# Shaping a minibinder against an S1/P1 nuclease

The target is an S1/P1 nuclease from Chromobacteriaceae, a member of an enzyme family that cuts single-stranded nucleic acids.

Target sequence: MKKALALLLSAAFAASSAQALAWGQEGHRITGYIAQQLLSAKAKAEVAKLVPNADFAQLALYMDQHKQDLKQTLPGSDQWHYNDEPVCSGVTEDECPDGNCASNQIDHYRKVLADRAASKADRAQALTFLIHMVGDIHQPLHAADNLDRGGNDFKVQLPGSKKVSNLHSVWDTALVQQELNGANEKAWAASDLQRYQRNVAGWQGGGVMDWVHESNQYARADVYGPLAGFSCGASPSTPVYLDNTYLRAGGLLVDQQLAKAGARIAAVINQALN

The binder is a helical protein of 72 residues.

Starting sequence: SEWSEKIEDLLDKMEEAEDEQDEDGNFNSPEAKKKYDDLKKQLKDALKNGPPETDKDKRHRPIIYFLYFGDE

Predicted structure:
């Protein structure tokens, strides 16, 4: 609790931008570690041809680290981190303006990664984008919106903190840091691989939009639903206190979502590089 | 472009040099390591000093730099 609160304050400063950041760096690195361990032998060999000494934890960070540069060279790419699906009315028919949403771009970059005639640089970039964007859609607030910019405008307060934070940053970073509790990220990934090994095959079923719908349902039921003052299309005018019951339940969901993300990143890459 | 052709040539040569590494990343000889380090320096110089002229070149420069040099 105290360690997570200290890390939350640091991460809140880093995540205070109004950008569509999904997971903080810890979450992305964890999904990368899990995915890399689940690569098929064929996919490992093909990745080695594209990326020297590949480290999926580092590849997972590229798209956020270069967001401003990518916005210039790939117009609309700042929107590829999320699907703004309504949290209350459910998925609408077209929450992908001009093709600029995570689900559409995942489908596109799977094809780029699979295309052996594409340049090494384009295929390597597709790899980094797939690792990142599949990770992003497993953050429930990257698959949901309540006219609050995925919870960025939803003010919250954490136990033992005087500072006002926002709901989005809690799910991006604070809950991951709570569950990490000062441990090693590789150790977390190894623990999840053991814990969830029987779930992997089932999780790898379905398509990208099934994963978006799943995350949207978690946003409705587990992110917004327990909150005092939540109503459709509105945010409370004063910060909502997040009690320890909320944070404990959120931490369990975050752990499961990172493991699912890692498994599904591996499925996407294994299929593209088969 | 001339820049992209130079970069692709360096990347091909680096891939060949990487074949002289074992699974732990150790080079099979000091000569193989020296060749790889020289190619890596040439790649860094080409990425920093070359003029990416197309939107494709501008997109490729940062990803290639990231893959070989990270935050350097």
């Amino acid at each position: 609790m105290k360690k997570a609160l200290a890390l939350l304050l640091s991460a809140a400063f880093a995540a205070s931008s109004a950008q569509a950041l999904a997971w903080g760096q810890e979450g992305h690195r964890i999904t990368g570690y899990i995915a890399q361990q689940l690569l098929s032998a064929k996919a490992k060999a093909e990745v080695a041809k594209l990326v020297p000494n590949a480290d999926f934890a580092q590849l997972a960070l590229y798209m956020d680290q270069h967001k401003q540069d990518l916005k210039q060279t790939l117009p609309g790419s700042d929107q590829w981190h999320y699907n703004d699906e309504p949290v209350c009315s459910g998925v609408t028919e077209d929450e992908c303006p001009d093709g600029n949403c995570a689900s559409n771009q995942i489908d596109h970059y799977r094809k780029v990664l699979a295309d052996r005639a594409a340049s090494k640089a384009d295929r390597a970039q597709a790899l980094t984008f797939l690792i990142h964007m599949v990770g992003d859609i497993h953050q429930p607030l990257h698959a949901a919106d309540n006219l609050d910019r995925g919870g960025n405008d939803f003010k919250v307060q954490l136990p033992g903190s005087k500072k006002v934070s926002n709901l989005h940053s809690v799910w991006d970073t604070a809950l991951v840091q709570q569950e990490l509790n000062g441990a090693n990220e590789k150790a977390w990934a190894a623990s999840d691989l053991q814990r969830y090994q029987r779930n992997v095959a089932g999780w790898q079923g379905g398509g990208v939009m099934d994963w978006v719908h799943e995350s949207n349902q978690y946003a409705r039921a587990d992110v917004y639903g327990p909150l005092a003052g939540f109503s459709c299309g509105a945010s409370p005018s004063t910060p909502v206190y997040l009690d320890n019951t909320y944070l404990r339940a959120g931490g369990l969901l975050v752990d499961q979502q990172l493991a699912k993300a890692g498994a599904r990143i591996a499925a996407v890459i294994n299929q593209a590089l088969n | 472009s001339e820049w992209s052709e130079k970069i692709e040539d360096l990347l091909d040569k680096m891939e060949e040099a990487e074949d002289e590494q074992d699974e732990d990343g150790n080079f099979n000889s000091p000569e193989a390591k020296k060749k790889y380090d020289d190619l890596k320096k040439q790649l860094k110089d080409a990425l920093k000093n070359g003029p990416p002229e197309t939107d494709k070149d501008k997109r490729h420069r940062p990803i290639i730099y990231f893959l070989y040099f990270g935050d350097e």

The site on the target is mostly helical, drawing on the stretches A48 to P52, Q58 to L74 and S119 to T128. The starting binder meets it with its third helix. All structures and outcomes here are computed, so every statement about binding is a prediction and none is a measurement.

Each variant is built on the working design, the best so far, and compared with it. Edits always refer to binder residues.

## The third helix across the site

What does E16->D + F66->Y do to affinity for the target? It lowers it, according to the prediction. Binder E16, in the first helix, has no lasting target contact, while F66, in the third, rests against the target's L59 and Y62. The edits shorten the acid and add a hydroxyl to the ring. The variant has no reliable modelled pose, so neither edit can be singled out, and both are dropped.

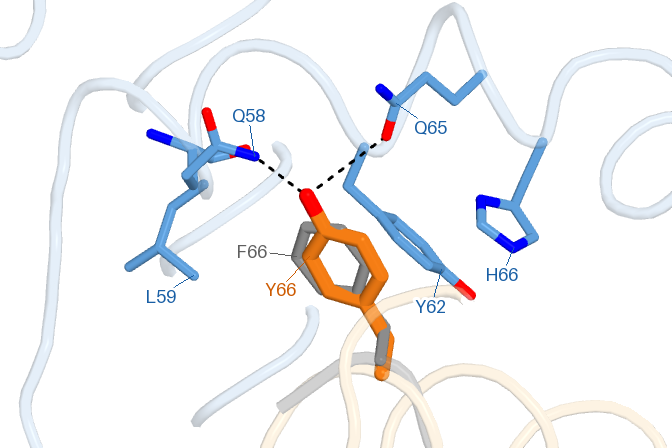
F66->Y, with the old side chain in gray, the new one in orange and target residues Q58, L59, Y62, Q65 and H66 in blue. Only one of the repeated predictions is pictured each time, with dashes for its possible hydrogen bonds; the text follows the consensus of the predictions, so the two can differ.

Does I63->T make this a weaker binder? Yes, it is predicted to be much weaker. Binder I63 lies against the target's Y62 and Q125, and its backbone hydrogen bonds to that tyrosine. With threonine, no convincing pose emerges. Threonine branches like isoleucine but is smaller and polar, which suggests that this spot needs hydrophobic bulk. Isoleucine stays.

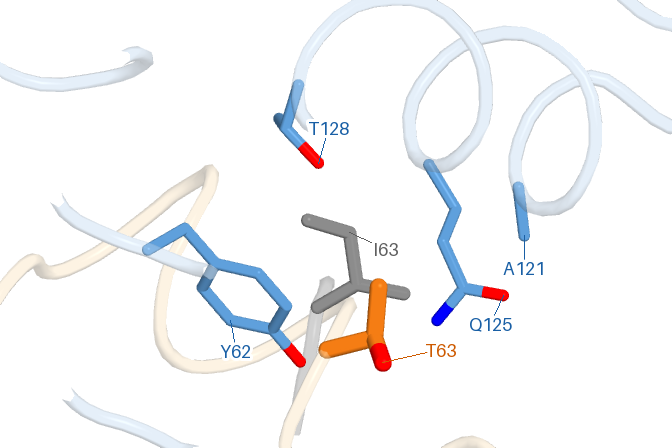
I63->T, laid onto the earlier design's pose, beside target Y62, A121, Q125 and T128.

What is the verdict on H60->Y + Y68->Q? Strongly unfavourable, with far weaker predicted binding. Binder H60 sits against the target's A121 and D122 and hydrogen bonds to the aspartate. Binder Y68 covers the target's P52 and hydrogen bonds to K120. A larger ring at 60 may fit poorly, and glutamine at 68 gives up an aromatic face. With no dependable pose, either could be responsible, and neither is kept.

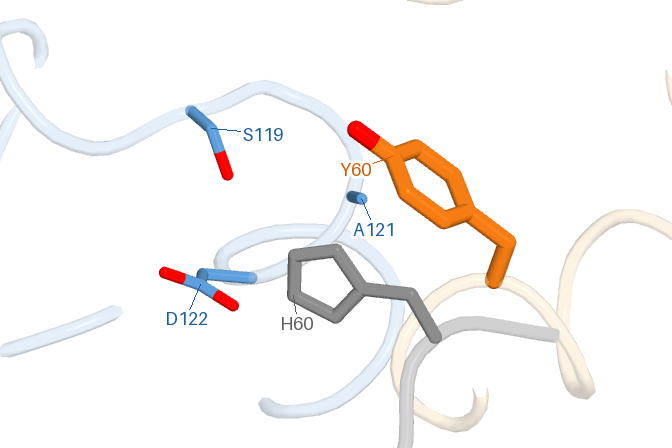
H60->Y near target S119, A121 and D122.

If P62->I is introduced, does binding go down? No, predicted binding rises sharply. Binder P62, in the third helix, only grazes the target's Y62 and H66, whereas isoleucine nestles against both and reaches D69. It probably helps by filling space and by restoring the backbone NH that proline denies a helix.

The rest of the interface adjusts. Binder E8 now meets the target's S119 and K120 and hydrogen bonds to the K120 backbone. Target D122 loses its salt bridge with binder R59 and its packing with H60. This variant becomes the working design.

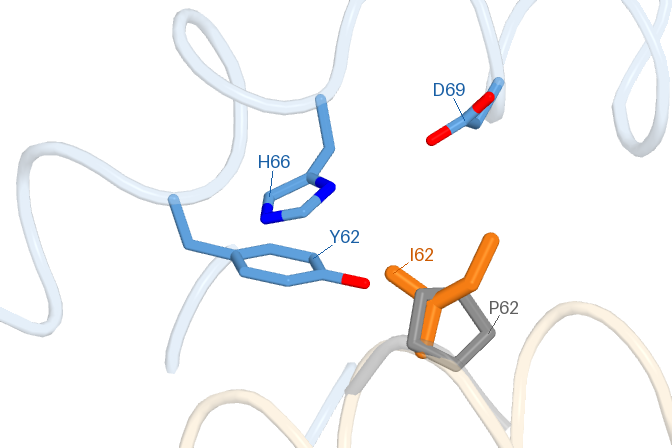
P62->I beside target Y62, H66 and D69.

Assuming R59->F + Y68->F were built, would it beat the working design? Probably not; it is expected to fall far short. Binder R59 now runs along the target's T73, L74 and Q125, hydrogen bonding to the T73 backbone and to Q125, while Y68 rests on target P52. Both edits remove hydrogen-bonding groups, and the variant finds no trustworthy pose. Phenylalanine cannot replace arginine's polar tip, but the missing hydroxyl at 68 could matter too. Both are set aside.

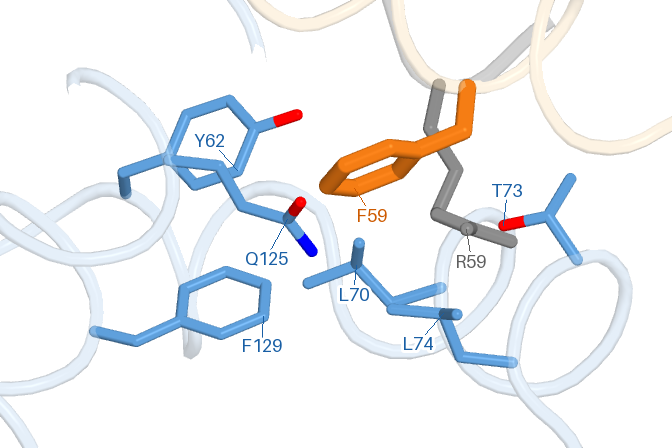
R59->F among target Y62, L70, T73, L74, Q125 and F129.

What does I63->L + F66->Y do to affinity? It raises the predicted affinity. Binder L63 keeps isoleucine's contacts with target Y62 and Q125, including the backbone hydrogen bond, and adds A124. Binder Y66 still leans on target Y62, and now hydrogen bonds to Q65 and the Q58 backbone. Binder I62 loses touch with target Y62.

Leucine preserves hydrophobic bulk, and tyrosine seems suited to a polar rim, but the credit belongs to the pair. Since F66->Y also appears in the earlier, weaker variant, its value may depend on the edits around it. Both edits enter the working design.

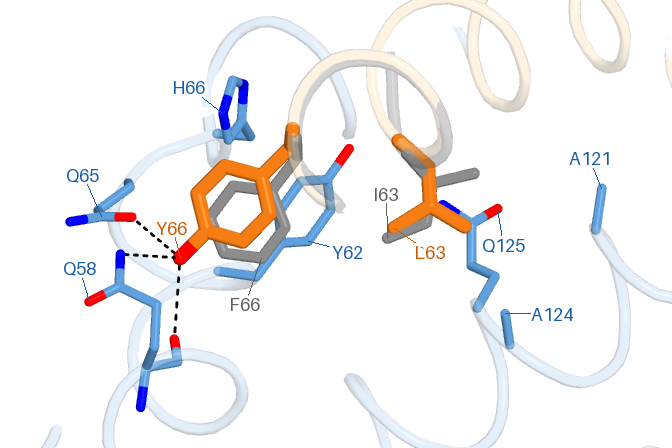
I63->L + F66->Y against target Q58, Y62, Q65, H66, A121, A124 and Q125.

## The edges at target T73 and P52

Does R59->P make this a weaker binder? Yes, far weaker in the model. Proline still touches the target's T73 and L74, but arginine's hydrogen bond to the T73 backbone disappears, and binder D55 leaves T73. New contacts from binder L63 to target T128 and from binder Y66 to target H66 do not compensate. The lost bond and proline's strain on a helix are both plausible causes. Arginine stays.

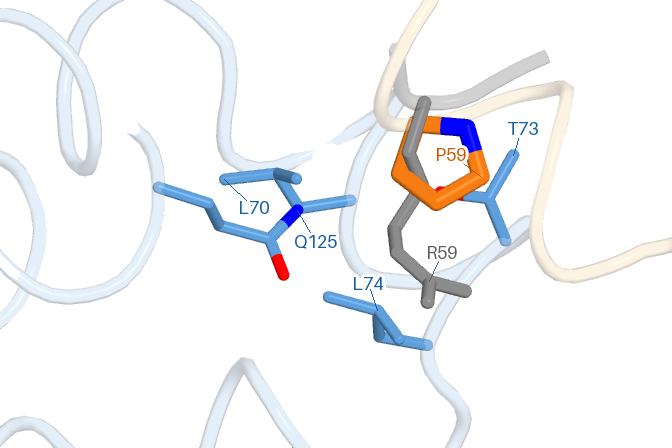
R59->P near target L70, T73, L74 and Q125.

What is the verdict on Y68->M? Unfavourable, with a large drop in predicted binding. Methionine touches target P52 just as tyrosine does, and binder E18 gains a contact there. Binder E8, however, loses its packing against target K120 and its hydrogen bond to the A121 backbone. A flat ring suits a proline surface, so a flexible chain may seat the binder less well. The ring alone may not suffice, given the earlier variant with phenylalanine. Tyrosine is retained.

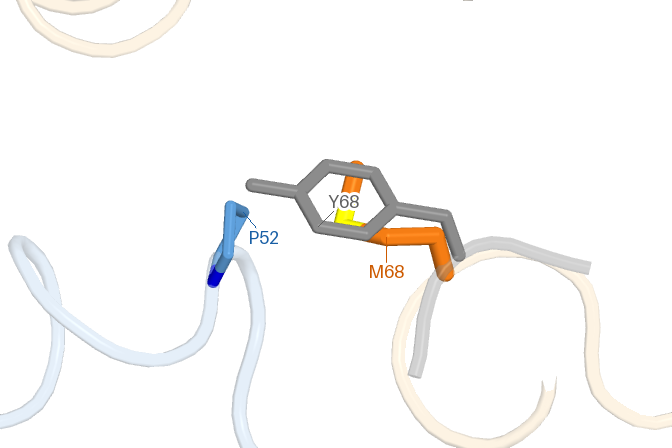
Y68->M beside target P52.

## The binder's outer surface and the interface rim

If K48->E + D71->N is introduced, does binding go down? No, predicted binding holds about steady. Binder K48 is in the second helix and D71 is in the loop at the chain's end. Neither position keeps a target contact before or after, which fits the small effect of altering their charges. The working design stands.

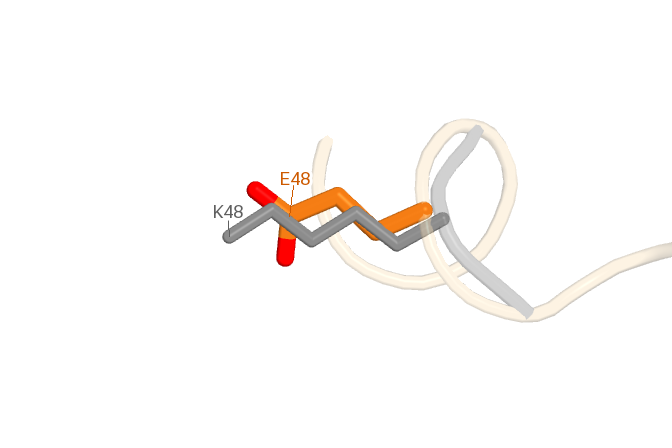
K48->E, with no target residue close enough to draw.

Assuming F27->E + K48->E were built, would it beat the working design? Most likely, yes: predicted binding improves. Binder F27 lies in a loop, and neither it nor K48 holds a target contact, before or after becoming glutamate. Elsewhere, binder R59 stops packing against target T73. The contacts do not explain the gain. Added negative charge or the removal of a hydrophobic loop residue might contribute, but neither edit is tested alone. Both are carried forward.

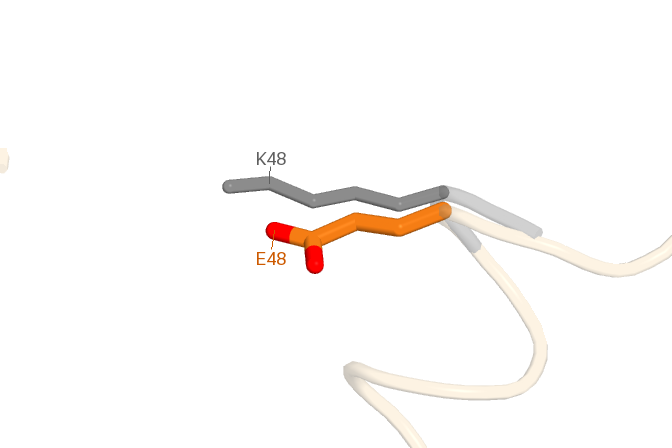
K48->E, shown without target residues because none lies near enough.

What does R59->P + D71->N do to affinity? It lowers it in the prediction. In this working design, binder R59 lies along target L70, L74 and Q125 and hydrogen bonds to the T73 backbone. Proline reaches only T73 and L74. Again binder D55 leaves T73 and binder L63 picks up target T128, while position 71 stays clear of the target. The resemblance to R59->P alone points to the proline. Neither edit is kept.

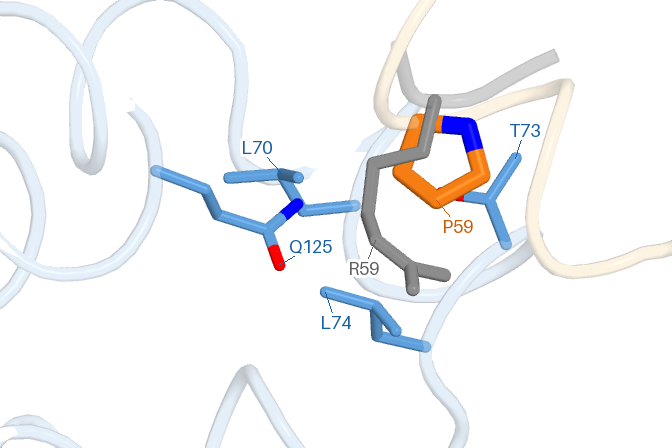
R59->P with target L70, T73, L74 and Q125 around it.

Does K34->A + R59->P make this a weaker binder? Yes, it is computed to be weaker. Binder position 34, in the second helix, has no stable target contact as lysine or alanine. Proline again forfeits the hydrogen bond and the reach to target L70 and Q125. Binder D55 loses target T73 and binder I62 loses target H66, although binder L67 gains target P52. Proline is the likelier cause, and the variant is discarded.

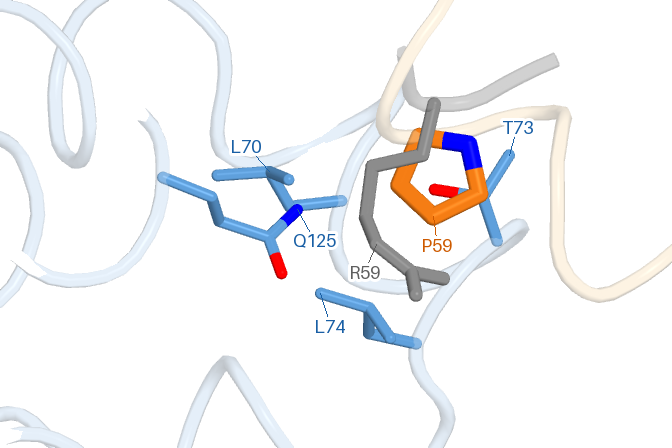
R59->P facing target L70, T73, L74 and Q125.

What is the verdict on E18->K + D71->N? Neutral, with predicted binding essentially unchanged. Binder E18, in the first helix, only brushes target A48, and neither K18 nor N71 forms a lasting contact. Binder R59 regains packing with target T73, while binder D12 loses it with target K120. Position 18 seems too peripheral for its charge to matter much. The working design remains.

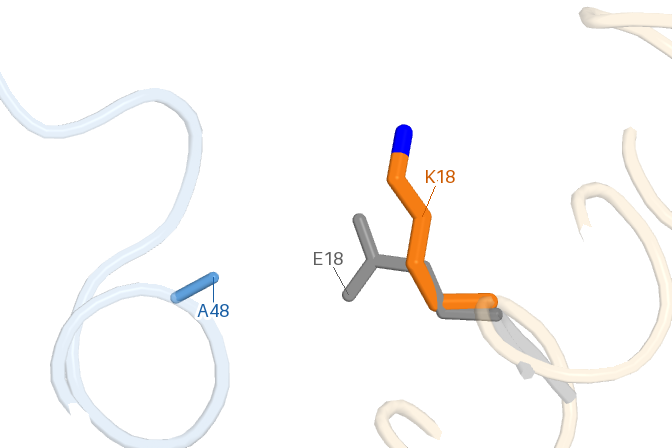
E18->K near target A48.

If D71->N is introduced alone, does binding go down? No, it is expected to stay about level. Aspartate has no regular target contact, and asparagine only skims target Q58. Binder Y66 gains packing with Q58, and binder R59 trades packing with target L70 for T73. The charge at 71 appears to matter little, and the edit is not adopted.

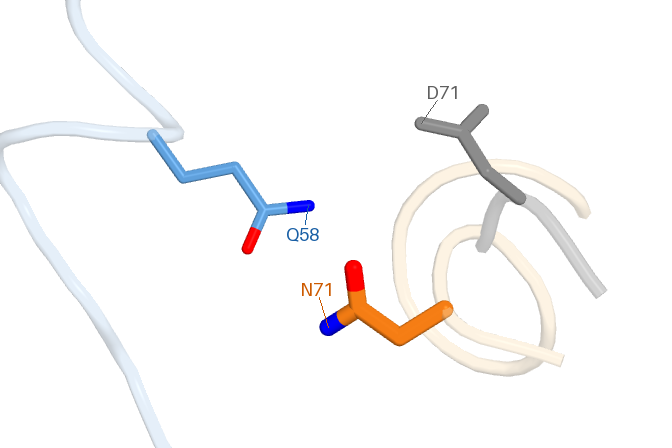
D71->N near target Q58.

## The whole interface

The best design carries F27->E + K48->E + P62->I + I63->L + F66->Y. It is predicted to bind far better than the start, and its interface is modelled with confidence.

Final sequence: SEWSEKIEDLLDKMEEAEDEQDEDGNENSPEAKKKYDDLKKQLKDALENGPPETDKDKRHRILIYYLYFGDE

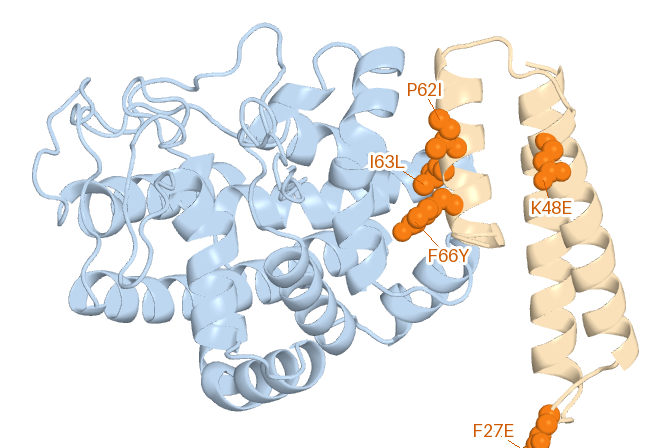
The final complex, with the target in pale blue, the binder in pale orange and the side chains that differ from the start as orange spheres.

The predictions favor a third helix with a substantial hydrophobic face. Binder I62 meets target H66 and D69, and L63 meets target Y62, A124 and Q125. Binder I64 and L67 cover target A121 and V51, though neither is varied here. Alongside L63, tyrosine at 66 offers a ring to target Y62 and a hydrogen bond to Q65.

At the edges, they favor keeping binder R59 to reach the target's T73 backbone, H60 to bond with target D122, and Y68 to cover target P52. In the modelled complex, binder K56 also forms a salt bridge with target D122, and the first helix surrounds target K120 with E8, L11, D12 and E15, the last two forming salt bridges. Away from the interface, glutamates at binder positions 27 and 48 are favored as a pair.

The predictions argue against proline at binder positions 59 and 62, a small polar side chain at 63 and methionine at 68. They also disfavor H60->Y + Y68->Q and R59->F + Y68->F, while the charge changes tried at 18 and 71 appear to make little difference.